# Meeting a Greasy Helical Surface Ringed with Acid

The target is a MazG nucleotide pyrophosphohydrolase domain-containing protein from Gammaproteobacteria, and its binding site poses a mixed chemical problem. Helices present a broad nonpolar surface, including Ile41, Ala47, Leu51, Leu72, Leu76 and Leu79, with the aromatic rings of Trp9 and Trp71 nearby. Acidic residues, among them Glu60, Asp68 and Glu74, are scattered through the same region. A binder must bury grease against grease while finding suitable partners for those charges.

Target sequence: MSTPKPIQWYNLLPHPEHLAKMATEDVDAAARTAECKADTICFGIAAIGNLLANTADAGELSDSTARDLGWLLESLGQLTANLTDVQRATKSEMRSRKEKALQADTSEG

The starting binder is a minibinder of 88 residues that meets the site with two helices.

Starting binder sequence: DDDDEEWRKRRLRPIKFAIEQLEITIEKLEKWLEKAEEAAEEKKKKGDDEEGDRLKRIARQLRRLIDIMEDMYEMFKELYEAWKDFDD

In silico complex, binder last:
Amino acid sequence: MSTPKPIQWYNLLPHPEHLAKMATEDVDAAARTAECKADTICFGIAAIGNLLANTADAGELSDSTARDLGWLLESLGQLTANLTDVQRATKSEMRSRKEKALQADTSEG
Amino acid sequence: DDDDEEWRKRRLRPIKFAIEQLEITIEKLEKWLEKAEEAAEEKKKKGDDEEGDRLKRIARQLRRLIDIMEDMYEMFKELYEAWKDFDD
């Protein structure tokens, strides 16, 4: 039994050629991890938006805090987009591998 | 390999930036939370229960956001450390 590695995180920012070299179970795990972590980030984005909406009229949000929340929102949005690309790429790779396996089976038949 | 190290560095920098932004923002939100809690207590002492209750609601929202941000902070730290130490 091979030693598991912390595969999911470094594969969330893949170069396409790296994805093709990964074991099938690692590709599938990366897809599930990308979805889970994107959900976590989206909860954070929603909470920031909720705070901003509830404090907009009161003048209690300082310019400095608003700026930092803005930079954080930009970073979270970019990371979420990357995770969505990972989901798309891993599912496409799994489909390609399944099709190649079917071709190999039929050639024996 | 050199290509793997360059690829890793390019991907780690945005994650490190997010960690740093979370640290800065959490600290500012904690200070805002402390001020909101103090202001809520002061308004209640003066009999302004409506404003005191409003400030308590803001404080609860700040606590919820800080908790979520701490969860994201730990998630990104886990990712950064896993990638930083991958070759070791």

Every structure and every verdict on binding here comes from structure prediction, not from an experiment. Each round changes the parent, meaning the best design so far, and a mutation is carried forward only if the result is predicted to bind better.

## 1. Asp4 to Leu

Asp4 lies near the start of the binder's helix 1. After Asp4 to Leu, the predicted affinity for the target is about the same, so the parent stays. Asp4 has no steady contact with the target, whereas Leu4 packs against target His15. One added contact at the edge of the interface, it seems, is worth little.

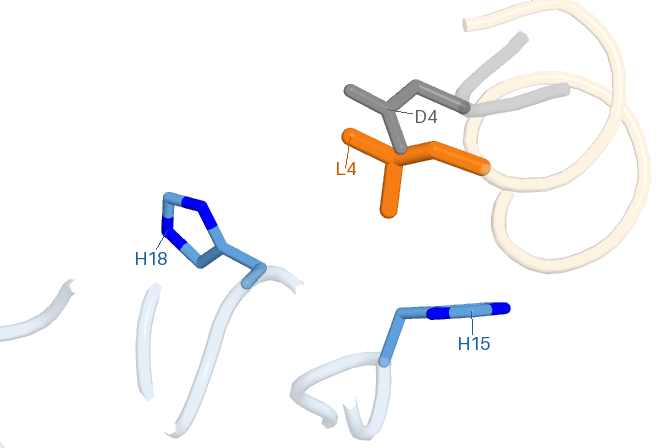
Asp4 to Leu near target His15 and His18, with the old side chain in gray, the new one in orange and the target's residues in blue. Each close-up shows one of several predicted models, with close polar atoms joined by dashes; the text goes by what most predictions agree on, which may be fewer bonds.

## 2. Leu55 to His

Leu55 is on helix 2, at the margin of the interface. With Leu55 to His in place, predicted binding stays about level, and the parent is kept. Both side chains make only slight contact with target Glu60. Elsewhere, binder Gln61 gains a hydrogen bond to target Asn50, and binder Glu51 no longer crowds Glu60 with like charge. These shifts bring no predicted net benefit.

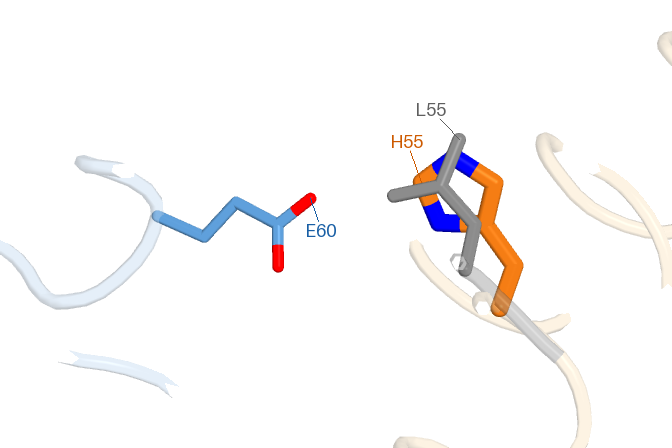
Leu55 to His beside target Glu60.

## 3. Trp32 to Leu

Trp32 sits toward the end of helix 1. Carrying Trp32 to Leu, the complex is predicted to be far less stable than the parent, which remains in place. In the parent, Trp32 packs on target Leu51, Thr55, Glu60, Leu61 and Thr65; with Leu32, the model finds no dependable placement for the binder. Leucine is probably too small to replace so wide an aromatic contact.

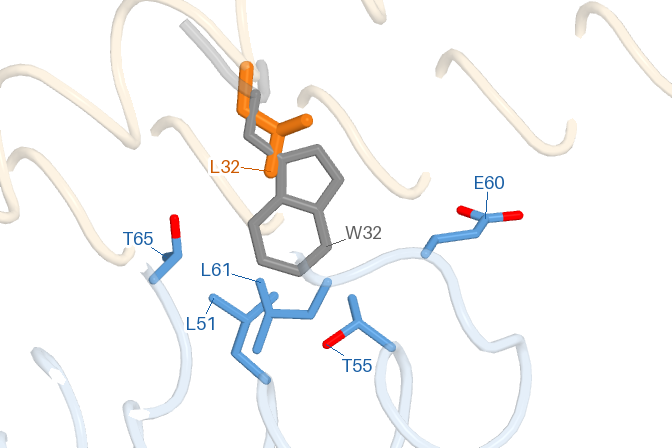
Trp32 to Leu among target Leu51, Thr55, Glu60, Leu61 and Thr65.

## 4. Ala18 to Ser, Ile24 to Asp and Leu79 to Ile

Two of these mutations fall on helix 1 and the third on helix 2. Against the target, the triple mutant is predicted to perform far worse than the parent, so none is kept. Ala18 lightly touches target Leu72, Ser75 and Leu79, Ile24 grazes Asp68, and binder Leu79 packs on Trp9. The variant has no reliable modelled pose. Asp24 would bring negative charge toward Asp68, a plausible strain, but the three effects cannot be separated.

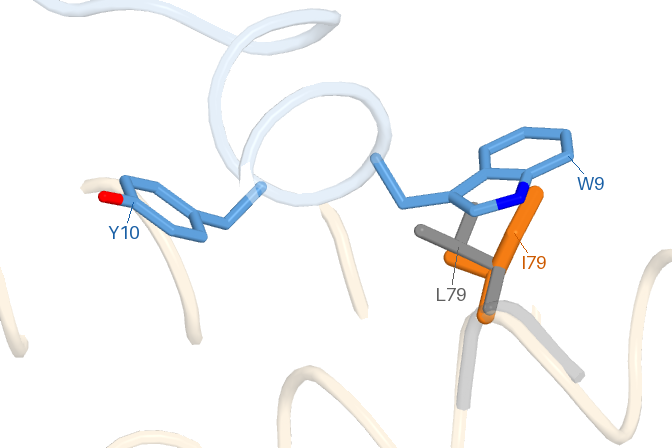
Leu79 to Ile near target Trp9 and Tyr10, with the variant laid onto the parent's pose.

## 5. Gln61 to Tyr

Gln61 is on helix 2, facing target Asn54. Predicted affinity after Gln61 to Tyr stands far below that of the parent, and the mutation is dropped. Gln61 packs on Asn54, a polar neighbor; the tyrosine variant yields no trustworthy arrangement against the target. The bulkier aromatic ring may simply not fit in glutamine's place.

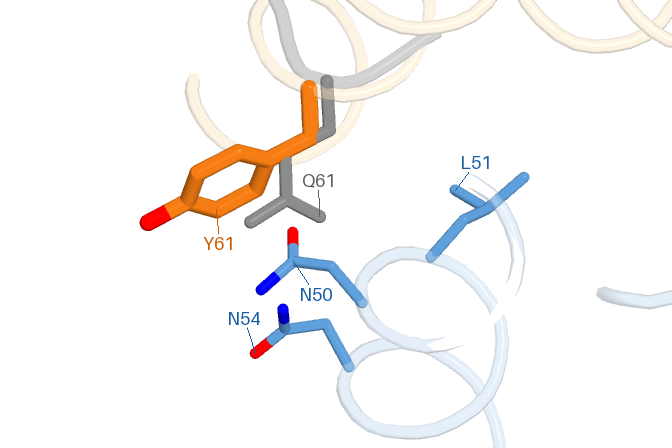
Gln61 to Tyr near target Asn50, Leu51 and Asn54, with the variant laid onto the parent's pose.

## 6. Ile24 to His, Leu29 to Tyr and Leu79 to Asn

This set revisits positions 24 and 79 and adds Leu29, on helix 1. After the three mutations together, the predicted affinity for the target is much lower, and the parent stands. Ile24 only brushes target Asp68, and Leu29 lightly touches Leu51 and Thr65, while binder Leu79 packs on Trp9. The model cannot place the variant with confidence. Putting polar asparagine against Trp9 may contribute, though the blame cannot be divided.

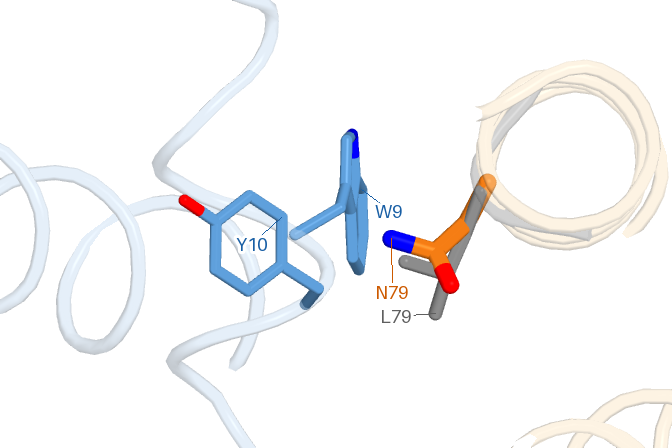
Leu79 to Asn near target Trp9 and Tyr10, with the variant laid onto the parent's pose.

## 7. Arg11 to Trp

Arg11 is on helix 1, against target Leu13. With Arg11 to Trp in place, predicted binding rises, and Trp11 joins the new parent. Arginine packs only on Leu13; tryptophan keeps that contact and adds target Leu79, Asn82, Leu83 and Val86. Binder Pro14 and Ile15 also come to pack on Leu79. A few contacts are lost elsewhere, including that of binder Met69 with Leu72. The likely reason for the gain is the larger nonpolar surface that tryptophan buries.

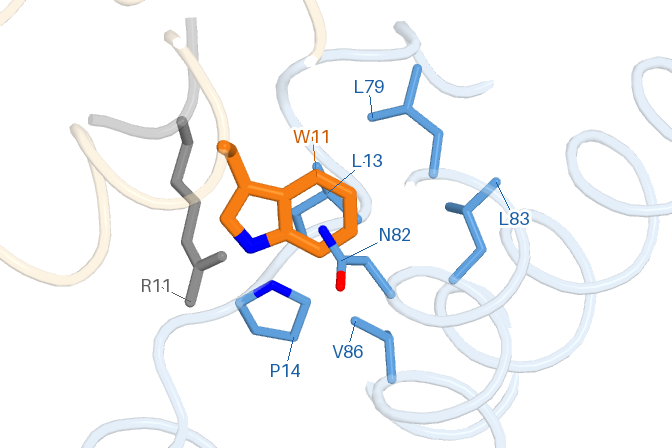
Arg11 to Trp among target Leu13, Pro14, Leu79, Asn82, Leu83 and Val86.

## 8. Leu22 to Phe

Leu22 is on helix 1, opposite target Leu72. Carrying Leu22 to Phe, the complex is predicted to be less stable than the parent, so leucine stays. Both side chains pack on Leu72, but with Phe22 present, binder Trp11 loses its contact with target Leu13. The larger ring may disturb the fit of its surroundings without earning a new contact.

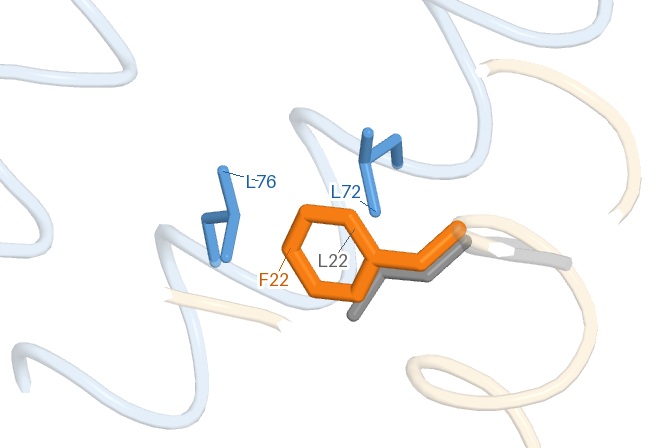
Leu22 to Phe beside target Leu72 and Leu76.

## 9. Phe17 to Trp, Leu55 to Asn and Leu65 to Ile

Phe17 is on helix 1; the other two positions are on helix 2. Against the target, this combination is predicted to perform far worse than the parent, and none of it is carried on. Trp17 keeps Phe17's contacts with target Trp71 and Ser75. Asn55 loses a slight touch on Glu60, and Ile65 keeps Ala47 and Leu51 but gives up Ile48. Binder Arg54 also loses its salt bridge with Glu60. That missing charge pair may matter, but no single mutation can be held responsible.

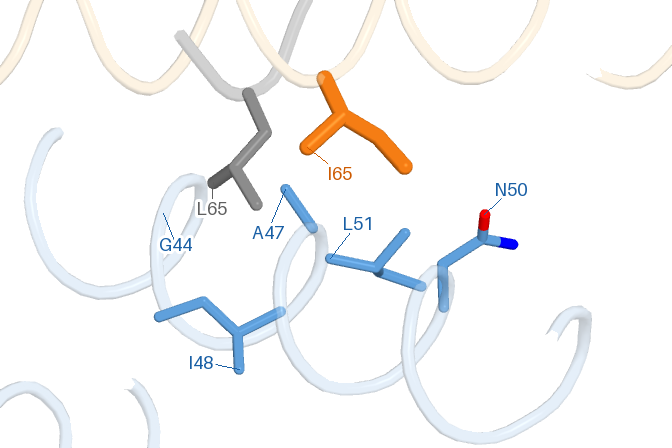
Leu65 to Ile near target Gly44, Ala47, Ile48, Asn50 and Leu51.

## 10. Met69 to Gln

Met69 is on helix 2. Predicted affinity after Met69 to Gln stands far below that of the parent, which is retained. Met69 makes only glancing contact with target Leu72, yet the glutamine variant has no dependable modelled pose. A polar side chain may suit this greasy neighborhood poorly, although so slight a contact does not by itself explain so large a drop.

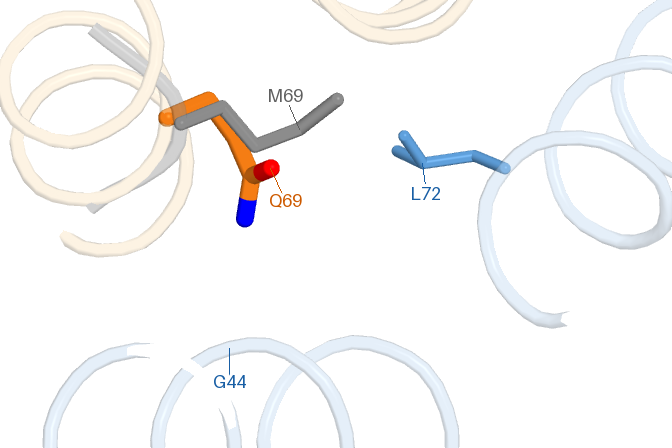
Met69 to Gln near target Gly44 and Leu72, with the variant laid onto the parent's pose.

## 11. Lys28 to Leu

Lys28 is on helix 1, near the target's acidic Asp68. After Lys28 to Leu, the predicted affinity for the target is far lower, and lysine is kept. Lys28 hydrogen-bonds to target Ser64 and forms a salt bridge with Asp68. Leu28 packs on Thr65 instead, while binder Trp32 loses Glu60 and Leu61. The probable cost is that of giving up a positive charge beside an acid.

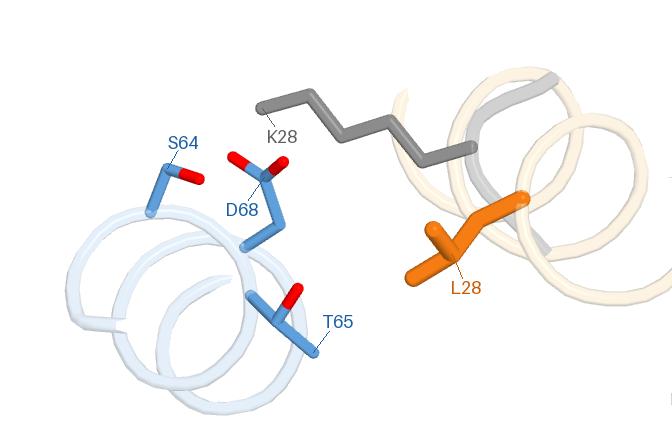
Lys28 to Leu near target Ser64, Thr65 and Asp68.

## 12. Lys28 to Met

The same lysine is now exchanged for a longer, more flexible nonpolar side chain. With Lys28 to Met in place, predicted binding falls, though less steeply than with leucine, and the parent remains. Met28 also packs on target Thr65 and also forfeits the hydrogen bond to Ser64 and the salt bridge with Asp68. Again, nonpolar contact appears to be a poor substitute for charge pairing.

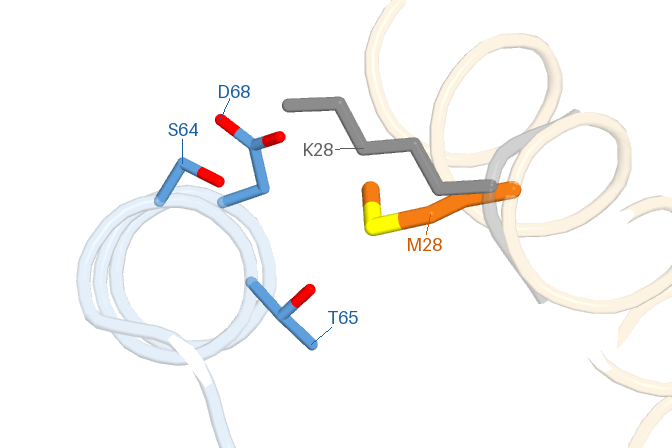
Lys28 to Met near target Ser64, Thr65 and Asp68.

## 13. Leu65 to Pro, Met75 to Ile and Leu79 to Ile

All three positions are on helix 2. Carrying these mutations, the complex is predicted to be far less stable than the parent, and all are discarded. Pro65 still packs on target Ala47 and Leu51, swapping Ile48 for Asn50. Ile75 retains only a slight touch on Thr40 where Met75 packs on Lys37 and Thr40, and Ile79 loses Trp9. Proline generally disfavors the middle of a helix, a possible cause, but the mutations are not tested apart.

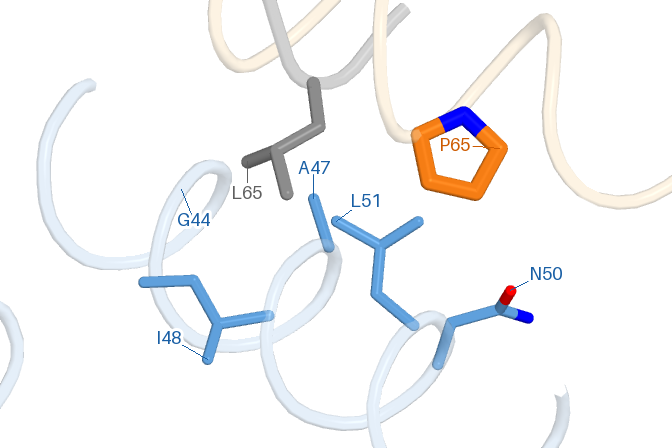
Leu65 to Pro near target Gly44, Ala47, Ile48, Asn50 and Leu51.

## 14. Gln21 to Arg, Ile58 to Leu and Trp83 to Leu

Gln21 is on helix 1, and the other two positions are on helix 2. Against the target, the triple mutant is predicted to perform better than the parent, and all three mutations are carried forward. Arg21 keeps Gln21's packing on target Trp71 and Leu72 and adds a salt bridge with Asp68. Leu58 touches Thr55 only lightly, and Leu83 keeps Leu13 but loses Tyr10. The new charge pair is a plausible source of the gain, though the combination does not prove it.

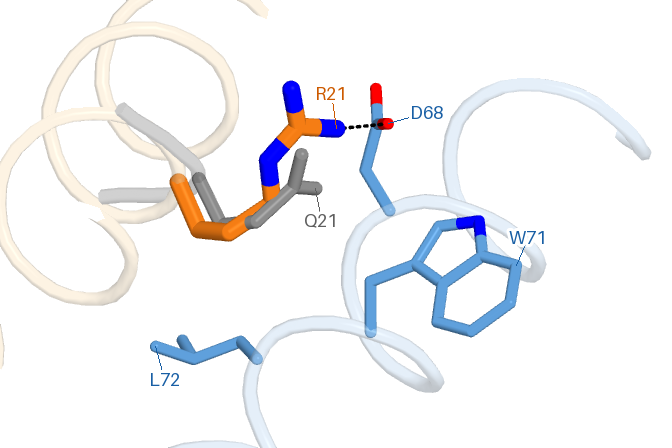
Gln21 to Arg near target Asp68, Trp71 and Leu72.

## 15. Phe17 to Glu

Phe17, on helix 1, now only grazes target Ser75. Predicted affinity after Phe17 to Glu stands above that of the parent, so Glu17 is adopted. Its own contact with Ser75 is just as slight. The changes lie elsewhere: Arg21 gains a salt bridge with target Glu74 and a hydrogen bond to the backbone of Trp71, and binder Trp7 packs on Leu13. The improvement may therefore be indirect, through these neighbors.

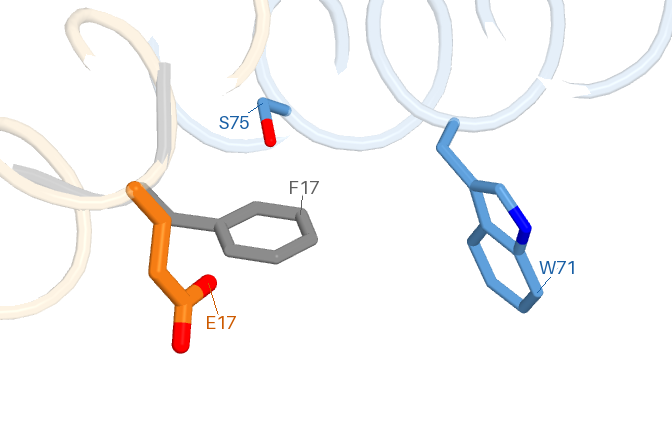
Phe17 to Glu near target Trp71 and Ser75.

## 16. Trp7 to Glu

Trp7 is near the start of helix 1. After Trp7 to Glu, the predicted affinity for the target is about the same, and the parent keeps its tryptophan. Trp7 packs on target Trp9, Leu13, Pro14, His15 and Pro16 and hydrogen-bonds to the backbone of Leu13; Glu7 keeps only Leu13 and Pro14. Meanwhile, binder Arg10 gains a hydrogen bond to Asn82 and a salt bridge with Asp85. These new polar contacts may offset the lost packing.

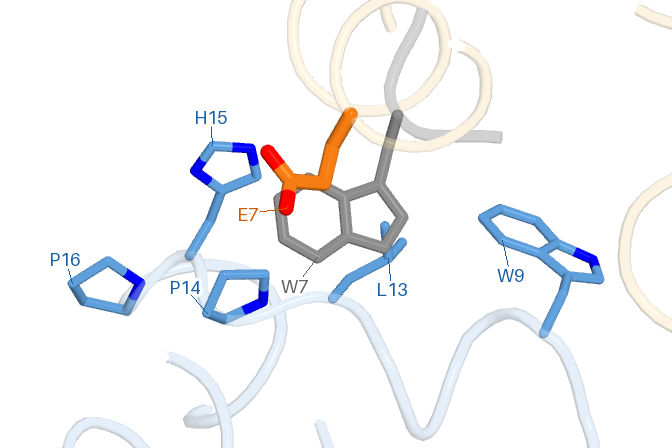
Trp7 to Glu among target Trp9, Leu13, Pro14, His15 and Pro16.

## 17. Asp4 to Leu

The mutation from the first round returns in a changed parent, where Asp4 packs on target Trp9. With Asp4 to Leu in place, predicted binding again stays about level, and Asp4 is retained. Leu4 has no steady contact with the target. Position 4 seems too peripheral for either side chain to matter much.

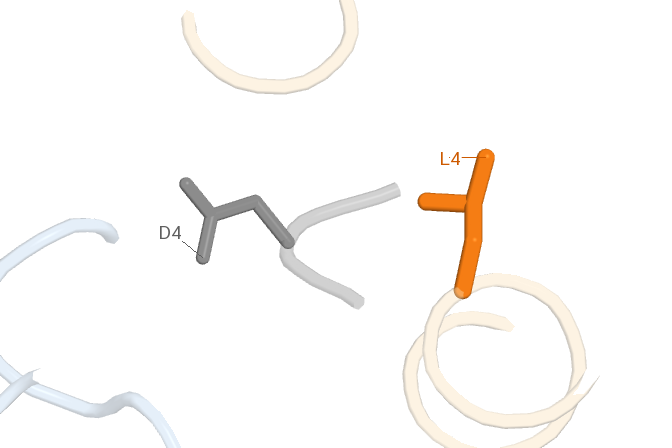
Asp4 to Leu, with the old binder laid onto the new pose and no target residue close enough to be drawn.

## 18. Trp32 to Leu, Ala39 to Lys and Ala82 to Gly

Trp32 and Ala39 are on helix 1, Ala82 on helix 2. Carrying all three mutations, the complex is predicted to be less stable than the parent, and none is accepted. Leu32 only lightly touches target Thr55 and Glu60, losing Leu51 and Leu61. Lys39 gains a salt bridge with Glu60, but binder Arg54 loses its own. Gly82 shifts a slight touch from Leu12 to Tyr10. The shrunken contact at position 32 is a likely cause, in line with its loss when changed alone.

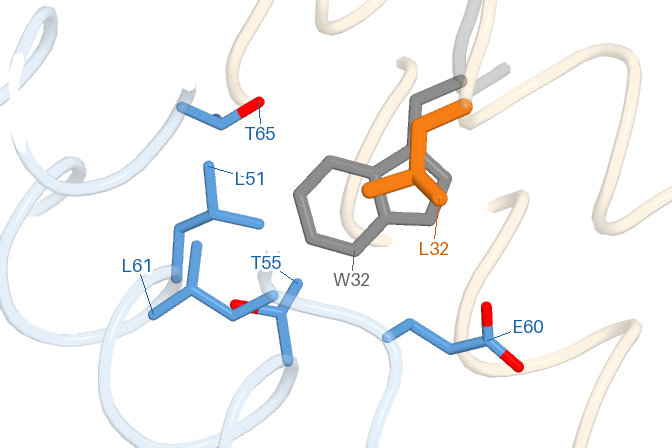
Trp32 to Leu among target Leu51, Thr55, Glu60, Leu61 and Thr65.

## The final design

The best design is the parent that emerges from round 15, carrying Trp11, Glu17, Arg21, Leu58 and Leu83. It is predicted to bind far better than the starting binder, and its modelled interface is confident.

Final binder sequence: DDDDEEWRKRWLRPIKEAIERLEITIEKLEKWLEKAEEAAEEKKKKGDDEEGDRLKRLARQLRRLIDIMEDMYEMFKELYEALKDFDD

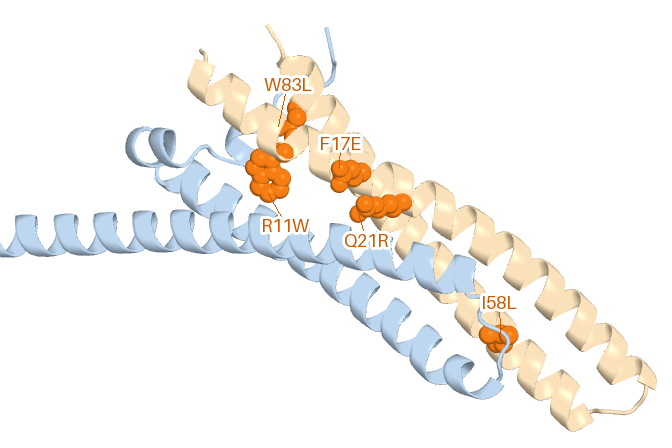
The whole final complex, with the target in pale blue, the binder in pale orange and the side chains that differ from the start as orange spheres.

## What this target wants from a binder

The predictions favor broad aromatic side chains at two places on helix 1: tryptophan at position 11, across target Leu13, Leu79 and Leu83, and tryptophan at position 32, over Leu51 and Leu61. Leucine at 32 fares badly both alone and in company. Size is not a universal remedy, however: leucine is preferred to phenylalanine at 22, and glutamine to tyrosine at 61.

Positive charge suits the acidic patch. Lysine at 28, paired with Asp68, outperforms both nonpolar replacements, and arginine at 21 looks helpful near Asp68 and Glu74, though it arrives with two other mutations. Glutamate is favored over phenylalanine at 17, where direct contact is slight.

On helix 2, methionine at 69 is preferred to glutamine. Leucines at 65 and 79 and methionine at 75 are best left alone, a tentative lesson because their replacements are tested only in groups. Positions 4 and 7 tolerate the changes tried, so effort is better spent elsewhere. Above all, the predictions advise against trading away a salt bridge for modest nonpolar contact, or a wide aromatic surface for a small one.